# Nanobody substitutions against UPF0122 protein E7391_09355

Target, UPF0122 protein E7391_09355 from Eubacteriales (possibly a single domain of it): MNKVKNLKISYLLDFYKNILPEKQYNALDLYYNEDLSLAEIASEVGITRQGVRDSIKRGESELLKLEEKLMLMKKLESIEEKVNDIKEALKSEDLNLVMQKIDITLDEIYK

Starting nanobody: QVQLVESGGGLVQPGRSLRLSCAASGYISPLSVLAWYRQAPGKQRELVASIRGSGITNYADSVKGRFTISRDNGKNTVYLQMNSLKPEDTAVYYCNVPFKDYWGQGTQVTVSS

Computed backbone of the complex, before any changes:
């Protein structure tokens, strides 16, 4: 059985973990952070595999809705890329270019 | 522009170990997810292991307990330690930066007696 966990959910969990209700977070934590299987979680918590799957699906859906509305992951990625552009521009020693890249980055932050 | 170069593949007997490396030429965010995929002949690429910026790892069930992914952000390198290799692990292994569509050329791993 070659199941692999959803990479996008793994990534979103890092950004949104403090917003989720405790029960949803706990199931996602065991599945994505501790990397347990559904069977291992079911044994640990003392519920059925289907109950574990249902809890994980609800938490996954909530993470996707949060990113759809807030766009936090995408915004942070965009800001990081623009900061790296500033670092590259410093190598040119063109101060006007550096200031331009800084302004672009500030514009991204203020959106 | 980022280029990824995989290395460390080869021909090994079942039960042996290999360590794959993937070096990046360019900026890789410490926050990025880094991943190893593999593709056997005639099959689709499948995700083998991933590591998040936080250091948290996830594995395909078929390799869990045998493979270990790690990253060294200072060297722009991701590793895959493959222990207890089996014939079904035979594939071309690719490193990847998900969501950026950066792929290497791959390194062949062949597990055969």
């Amino acid at each position: 059985m070659n199941k692999v966990k959803n990479l996008k959910i793994s990534y979103l969990l890092d950004f949104y973990k403090n917003i989720l209700p405790e029960k949803q977070y706990n199931a996602l934590d065991l599945y994505y952070n501790e990397d347990l299987s559904l069977a291992e979680i079911a044994s640990e918590v003392g519920i059925t595999r289907q109950g574990v799957r249902d809890s994980i699906k609800r938490g996954e859906s909530e993470l996707l809705k949060l990113e759809e509305k807030l766009m936090l992951m995408k915004k942070l990625e965009s800001i990081e890329e623009k900061v790296n552009d500033i670092k590259e521009a410093l190598k040119s020693e063109d101060l006007n270019l550096v200031m331009q890249k800084i302004d672009i980055t500030l514009d991204e932050i203020y959106k | 522009q980022v280029q990824l170069v995989e290395s460390g593949g080869g021909l090994v007997q079942p039960g042996r170990s290999l360590r794959l490396s993937c070096a990046a030429s360019g900026y890789i965010s410490p926050l990025s997810v880094l991943a190893w995929y593999r593709q056997a002949p005639g099959k689709q690429r499948e995700l083998v292991a991933s590591i998040r910026g936080s250091g948290i790892t996830n594995y395909a069930d078929s390799v869990k307990g045998r493979f270990t992914i790690s990253r060294d952000n200072g060297k722009n390198t991701v590793y895959l330690q493959m222990n207890s290799l089996k014939p079904e692990d035979t594939a071309v292994y690719y490193c990847n930066v998900p969501f950026k569509d950066y792929w290497g050329q791959g390194t062949q791993v062949t597990v055969s007696s």

The site combines the target's helical residues Leu7, Lys8, Ser10, Tyr11, Asp14, Tyr32, Asn33, Glu80, Glu81 and Asn84 with its loop residues Asn2, Val4, Lys5 and Asp35. Numbering is sequential along each chain and follows no antibody scheme. All structures here, and all gains and losses in affinity, are computed rather than measured.

Each mutant is a change to the nanobody, built on and compared with the baseline, the best design so far.

## Ile56His + Lys100His

Predicted affinity falls. In the baseline, Ile56 in CDR2 packs against target Asn33, while Lys100 in CDR3 has no consistent partner. The mutant cannot be placed reliably on the target, and the loss cannot be assigned to either histidine.

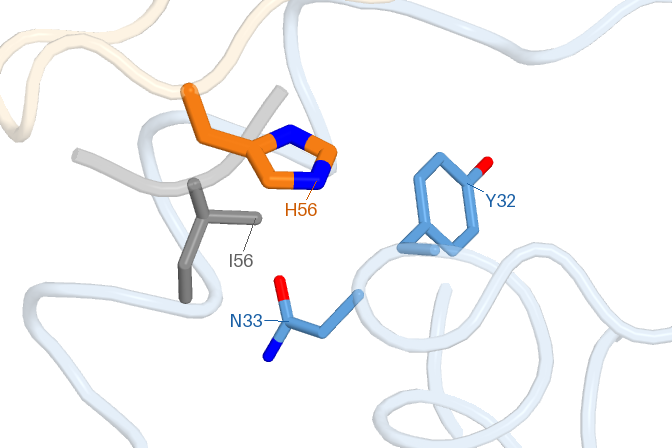
Ile56His near target Tyr32 and Asn33, with the old side chain in gray, the new in orange and target residues in blue. In every panel, a dashed line is a polar contact in that particular model; the text goes by what most predictions agree on, which may be fewer bonds.

## Arg52Thr

This mutant underperforms in silico. Arg52 in CDR2 forms a salt bridge with target Asp14, hydrogen bonds to target Asn33 and the Ser10 backbone, and packs against Ser10 and Asp14. Threonine leaves the binding mode uncertain, probably because it lacks both the reach and the charge for this network.

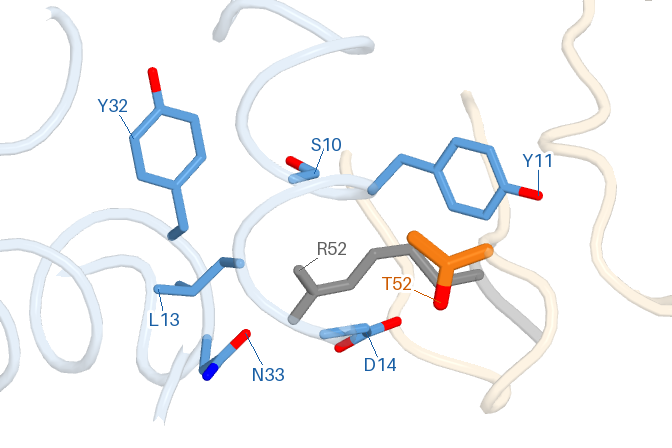
Arg52Thr among target Ser10, Asp14 and Asn33.

## Ser32Thr

Predicted affinity rises, and Thr32 enters the baseline. This CDR1 serine has no stable contact, whereas threonine just grazes target Tyr11. Elsewhere, framework Lys64 loses its salt bridge to target Asp35. The added methyl group may steady the loop, but the contacts hardly explain the gain.

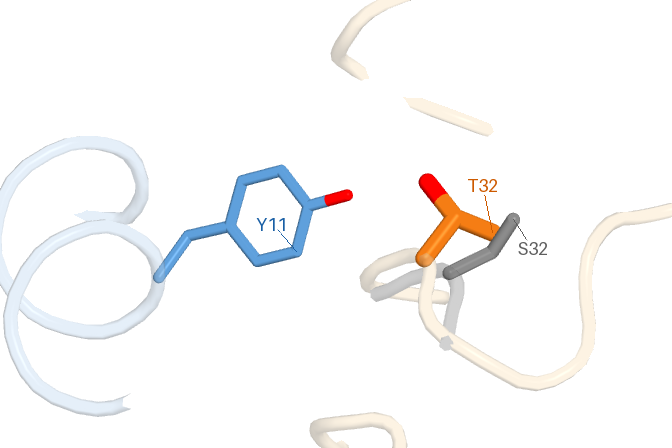
Ser32Thr beside target Tyr11.

## Lys100Asn

Predicted affinity falls sharply. In the current baseline, Lys100 forms a salt bridge with target Glu81. Asparagine is shorter and neutral, so losing that charge pair is a likely reason why no dependable complex emerges.

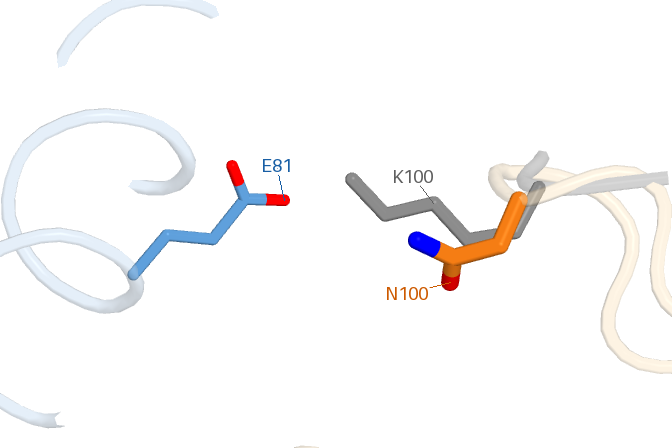
Lys100Asn near target Glu81, overlaid on the baseline pose.

## Ser50Ile + Phe99Tyr

The pair underperforms by a wide margin in silico. Ser50 in CDR2 brushes target Leu7, and Phe99 in CDR3 rests against target Leu7, Lys8 and Tyr11. Both substitutions add bulk near the same leucine and may crowd it, but the mutant's placement is too uncertain to tell.

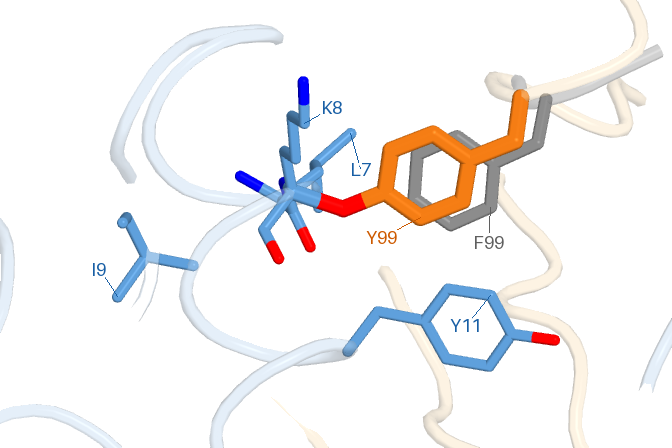
Phe99Tyr near target Leu7, Lys8 and Tyr11.

## Val33Tyr + Phe99Met

There is a large fall in predicted affinity. Val33 in CDR1 and Phe99 both pack against target Tyr11. One becomes much larger while the other trades its ring for a flexible chain, and no clear binding mode results. Either could spoil the fit.

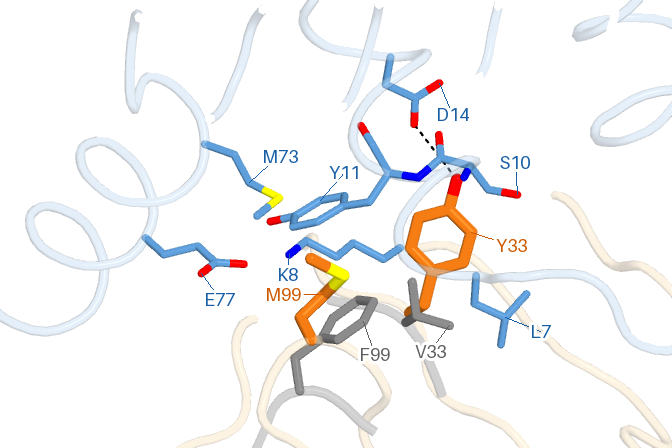
Val33Tyr + Phe99Met around target Leu7, Lys8 and Tyr11.

## Arg52Thr + Asn58Gln

Predicted affinity falls steeply, and the docking is unreliable. Along with the Arg52 network, this mutant alters Asn58 in CDR2, which hydrogen bonds to target Asp35 and the Tyr32 backbone. Arg52Thr was already unfavorable on an earlier baseline, so glutamine's own effect remains unclear.

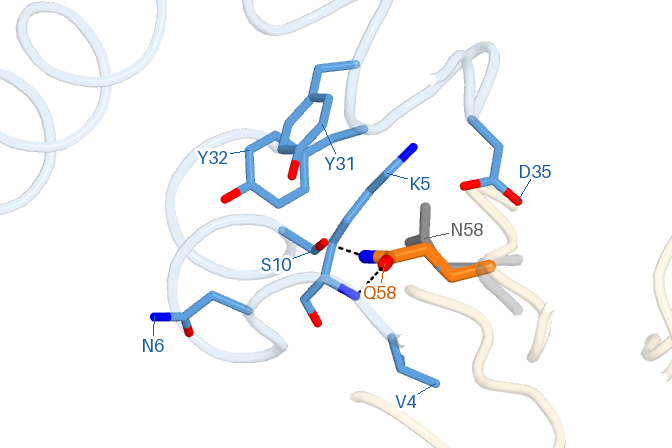
Asn58Gln near target Tyr32 and Asp35.

## Asn58Ile

The mutant outperforms the baseline in silico and replaces it. Isoleucine gives up asparagine's hydrogen bonds and instead packs against target Lys5, Tyr32 and Asp35. Nearby, the nanobody's Ser50 now packs on target Leu7, and its Arg52 gains a hydrogen bond to the target's Tyr32 backbone. Even charged residues offer carbon surfaces, and covering these appears to outweigh the lost polar bonds.

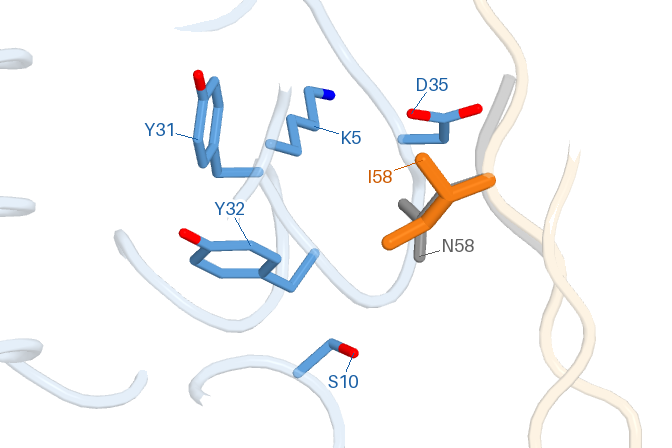
Asn58Ile among target Lys5, Tyr32 and Asp35.

## Ile58Lys

Predicted affinity falls a long way. Lysine might seem a natural partner for target Asp35, but the model finds no convincing placement. It replaces isoleucine's compact nonpolar surface with a flexible, charged chain that target Lys5 may repel.

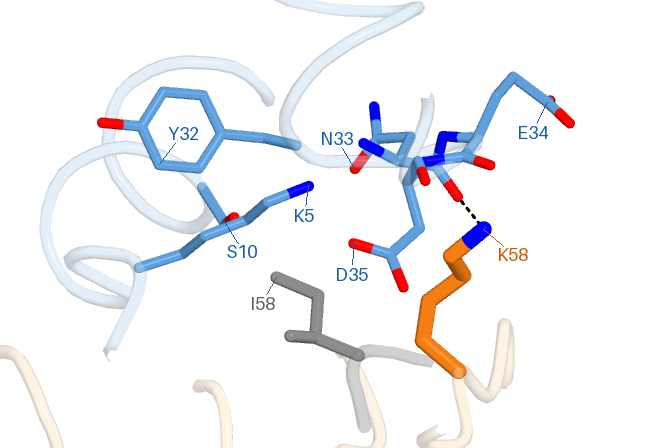
Ile58Lys near target Lys5, Tyr32 and Asp35.

## Leu31Tyr + Ile58Val

This combination heavily underperforms in silico. Leu31 in CDR1 lies against target Glu80, and tyrosine enlarges it, while valine removes a carbon from the side chain covering target Lys5, Tyr32 and Asp35. The new contacts cannot be established with confidence.

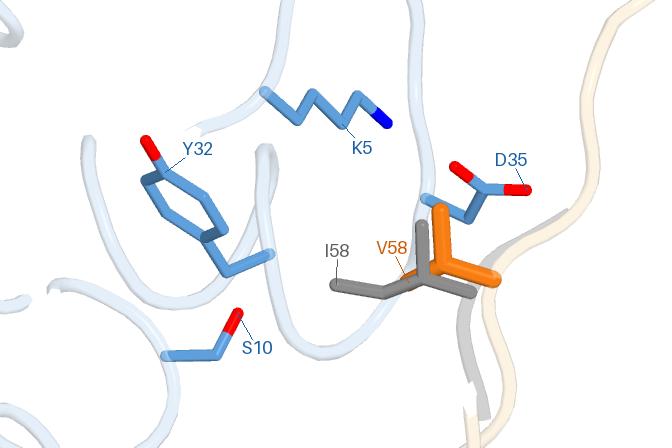
Ile58Val near target Lys5, Tyr32 and Asp35.

## Leu31Tyr

On its own, this substitution makes predicted affinity fall. Tyrosine still packs against target Glu80, but the nanobody's Phe99 loses its packing on target Leu7, perhaps because the larger ring shifts the fit. The loss is milder than with Ile58Val included, suggesting that valine carries a cost of its own.

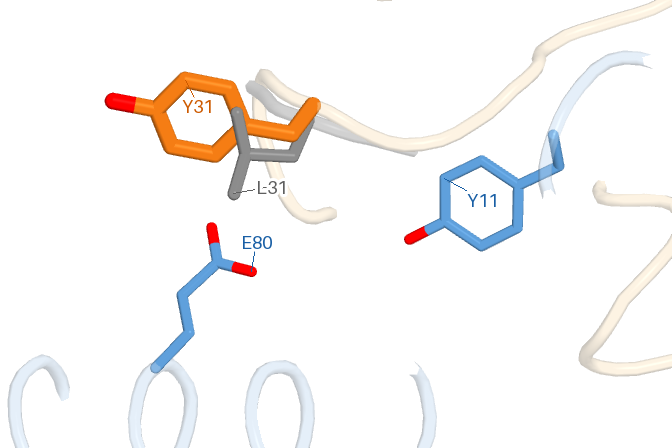
Leu31Tyr near target Tyr11 and Glu80.

## Tyr27Trp + Ile56Met

Predicted affinity rises strongly, and both substitutions join the baseline. Tyr27 in CDR1 hydrogen bonds to target Glu80 and packs against Asn84. Tryptophan drops that bond but spreads across target Glu80, Glu81 and Asn84, while Met56 keeps isoleucine's contact with target Asn33. Broader ring packing is a plausible explanation, although neither substitution is tested alone.

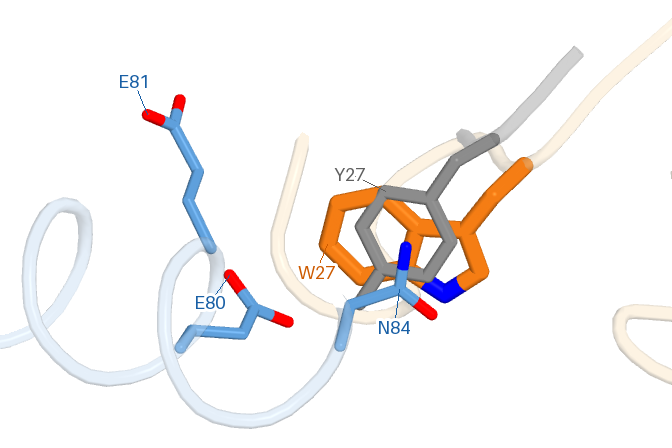
Tyr27Trp against target Glu80, Glu81 and Asn84.

## Lys100Ser

The mutant falls far below the baseline in predicted affinity. Serine cannot reproduce the salt bridge from Lys100 to target Glu81, and the complex becomes poorly defined. As with asparagine, the result points to a need for length and positive charge.

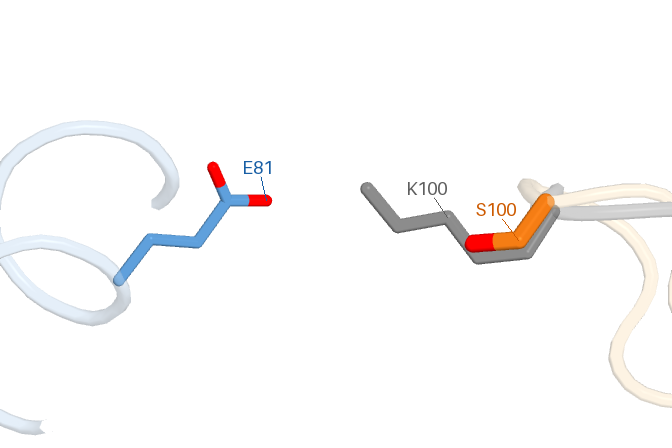
Lys100Ser near target Glu81, overlaid on the baseline pose.

## Ser50Ile

Isoleucine underperforms badly in silico. Ser50 packs against target Leu7, so a hydrophobic replacement looks reasonable, yet it yields no trustworthy binding mode. The space probably fits only a small side chain. This substitution could also account for the loss seen when it was paired with Phe99Tyr.

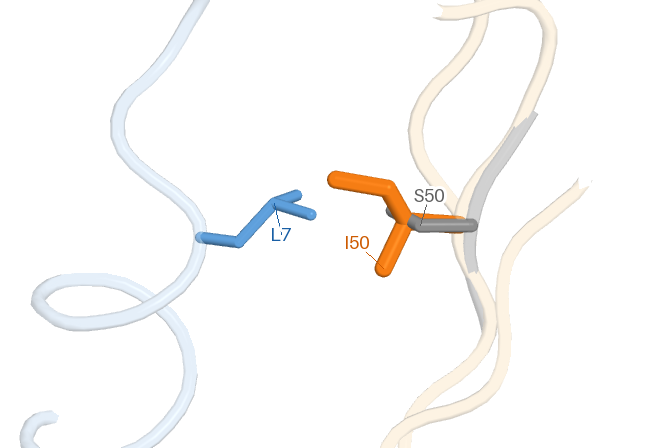
Ser50Ile beside target Leu7, overlaid on the baseline pose.

## Thr32Val + Ser54Arg

A large fall in predicted affinity follows. Thr32 only skims target Tyr11, while Ser54 in CDR2 hydrogen bonds to target Asp14. Both hydroxyls disappear, and the new arginine may compete with Arg52 for that aspartate. With the placement unresolved, neither cause can be singled out.

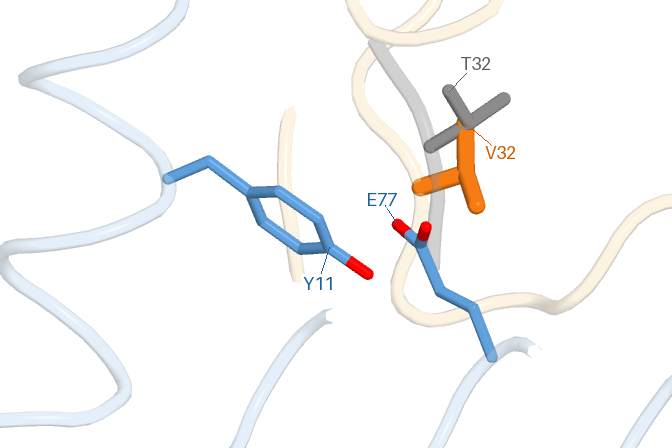
Thr32Val near target Tyr11 and Glu77.

## Ile58Ala + Phe99Leu

Predicted affinity falls substantially. Ile58 packs on target Lys5 and Asp35 in this baseline, but alanine makes only glancing contact with Asp35. Leu99 retains target Lys8 and Tyr11 and loses Leu7, which the nanobody's Val33 picks up. The hydrogen bond from Ser54 to target Asp14 also goes. Thinner packing at both positions probably contributes.

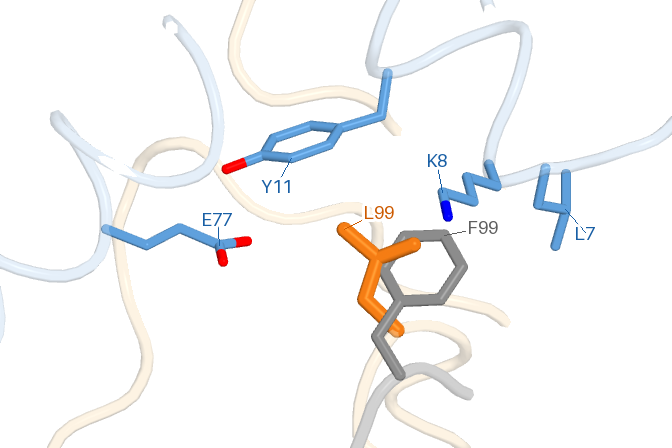
Phe99Leu near target Leu7, Lys8 and Tyr11.

## Pro30Thr + Ile58His

In silico, this mutant greatly underperforms and has no well-defined position on the target. Pro30 in CDR1 makes only marginal contact with target Glu80, though its ring may shape the loop. Histidine replaces Ile58 with a flat, polar ring beside target Lys5 and Asp35. Either change could be responsible.

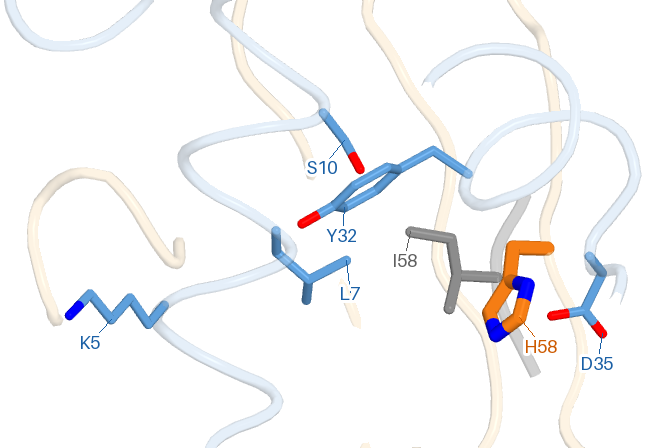
Ile58His near target Lys5, Tyr32 and Asp35.

## Ser29His + Thr32Leu

Predicted affinity falls markedly. Ser29 hydrogen bonds to target Glu80, and Thr32 sits at the edge of target Tyr11. Enlarging both may crowd CDR1 against the target, but the modelled complex is too uncertain to confirm this.

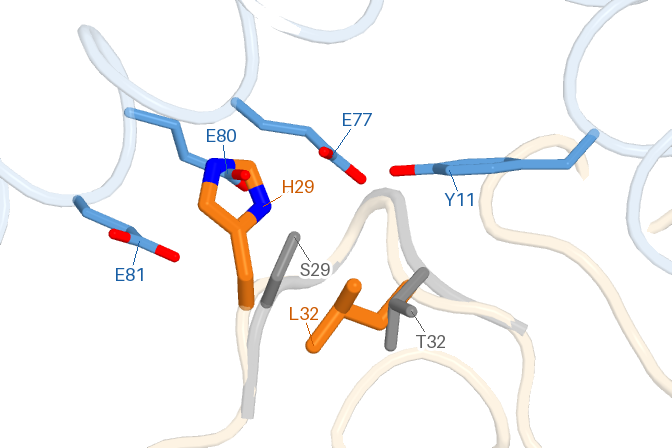
Ser29His + Thr32Leu near target Tyr11 and Glu80, overlaid on the baseline pose.

## The resulting design

The best design carries Tyr27Trp + Ser32Thr + Ile56Met + Asn58Ile. It far outperforms the starting nanobody in silico, and its interface is predicted with confidence.

Final sequence: QVQLVESGGGLVQPGRSLRLSCAASGWISPLTVLAWYRQAPGKQRELVASIRGSGMTIYADSVKGRFTISRDNGKNTVYLQMNSLKPEDTAVYYCNVPFKDYWGQGTQVTVSS

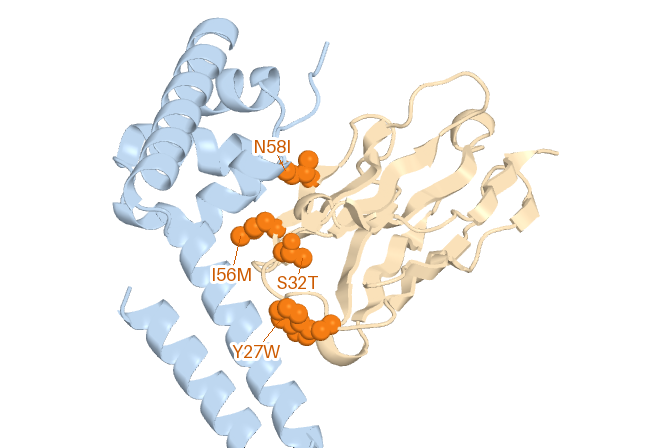
The final complex, with the target in pale blue, the nanobody in pale orange and the substituted side chains as orange spheres.

## What the predictions favor

The predictions favor positive charges facing the target's acidic residues: Arg52 at Asp14 and Lys100 at Glu81. Replacing either with a short neutral residue lowers predicted affinity. The nanobody's Ser29 and Ser54 add hydrogen bonds to target Glu80 and Asp14, while its Tyr59 backbone and Lys64 hold target Asp35.

They also favor well-fitted packing, even over polar residues. Isoleucine is the best residue tried at nanobody position 58, against target Lys5 and Asp35. Trp27 over target Glu80, Glu81 and Asn84 and Met56 at target Asn33 are supported as a pair.

Target Leu7 and Tyr11 form a nonpolar patch covered by the nanobody's Val33, Leu47, Pro98 and Phe99. Every mutant lacking Phe99 underperforms in silico, though each also carries another substitution. Around this patch, the predictions prefer small residues: serine at nanobody position 50 and threonine at 32.

The changes to avoid are added bulk at nanobody positions 31 and 50, lysine or probably a smaller side chain at 58, and loss of the positive charge at 52 or 100.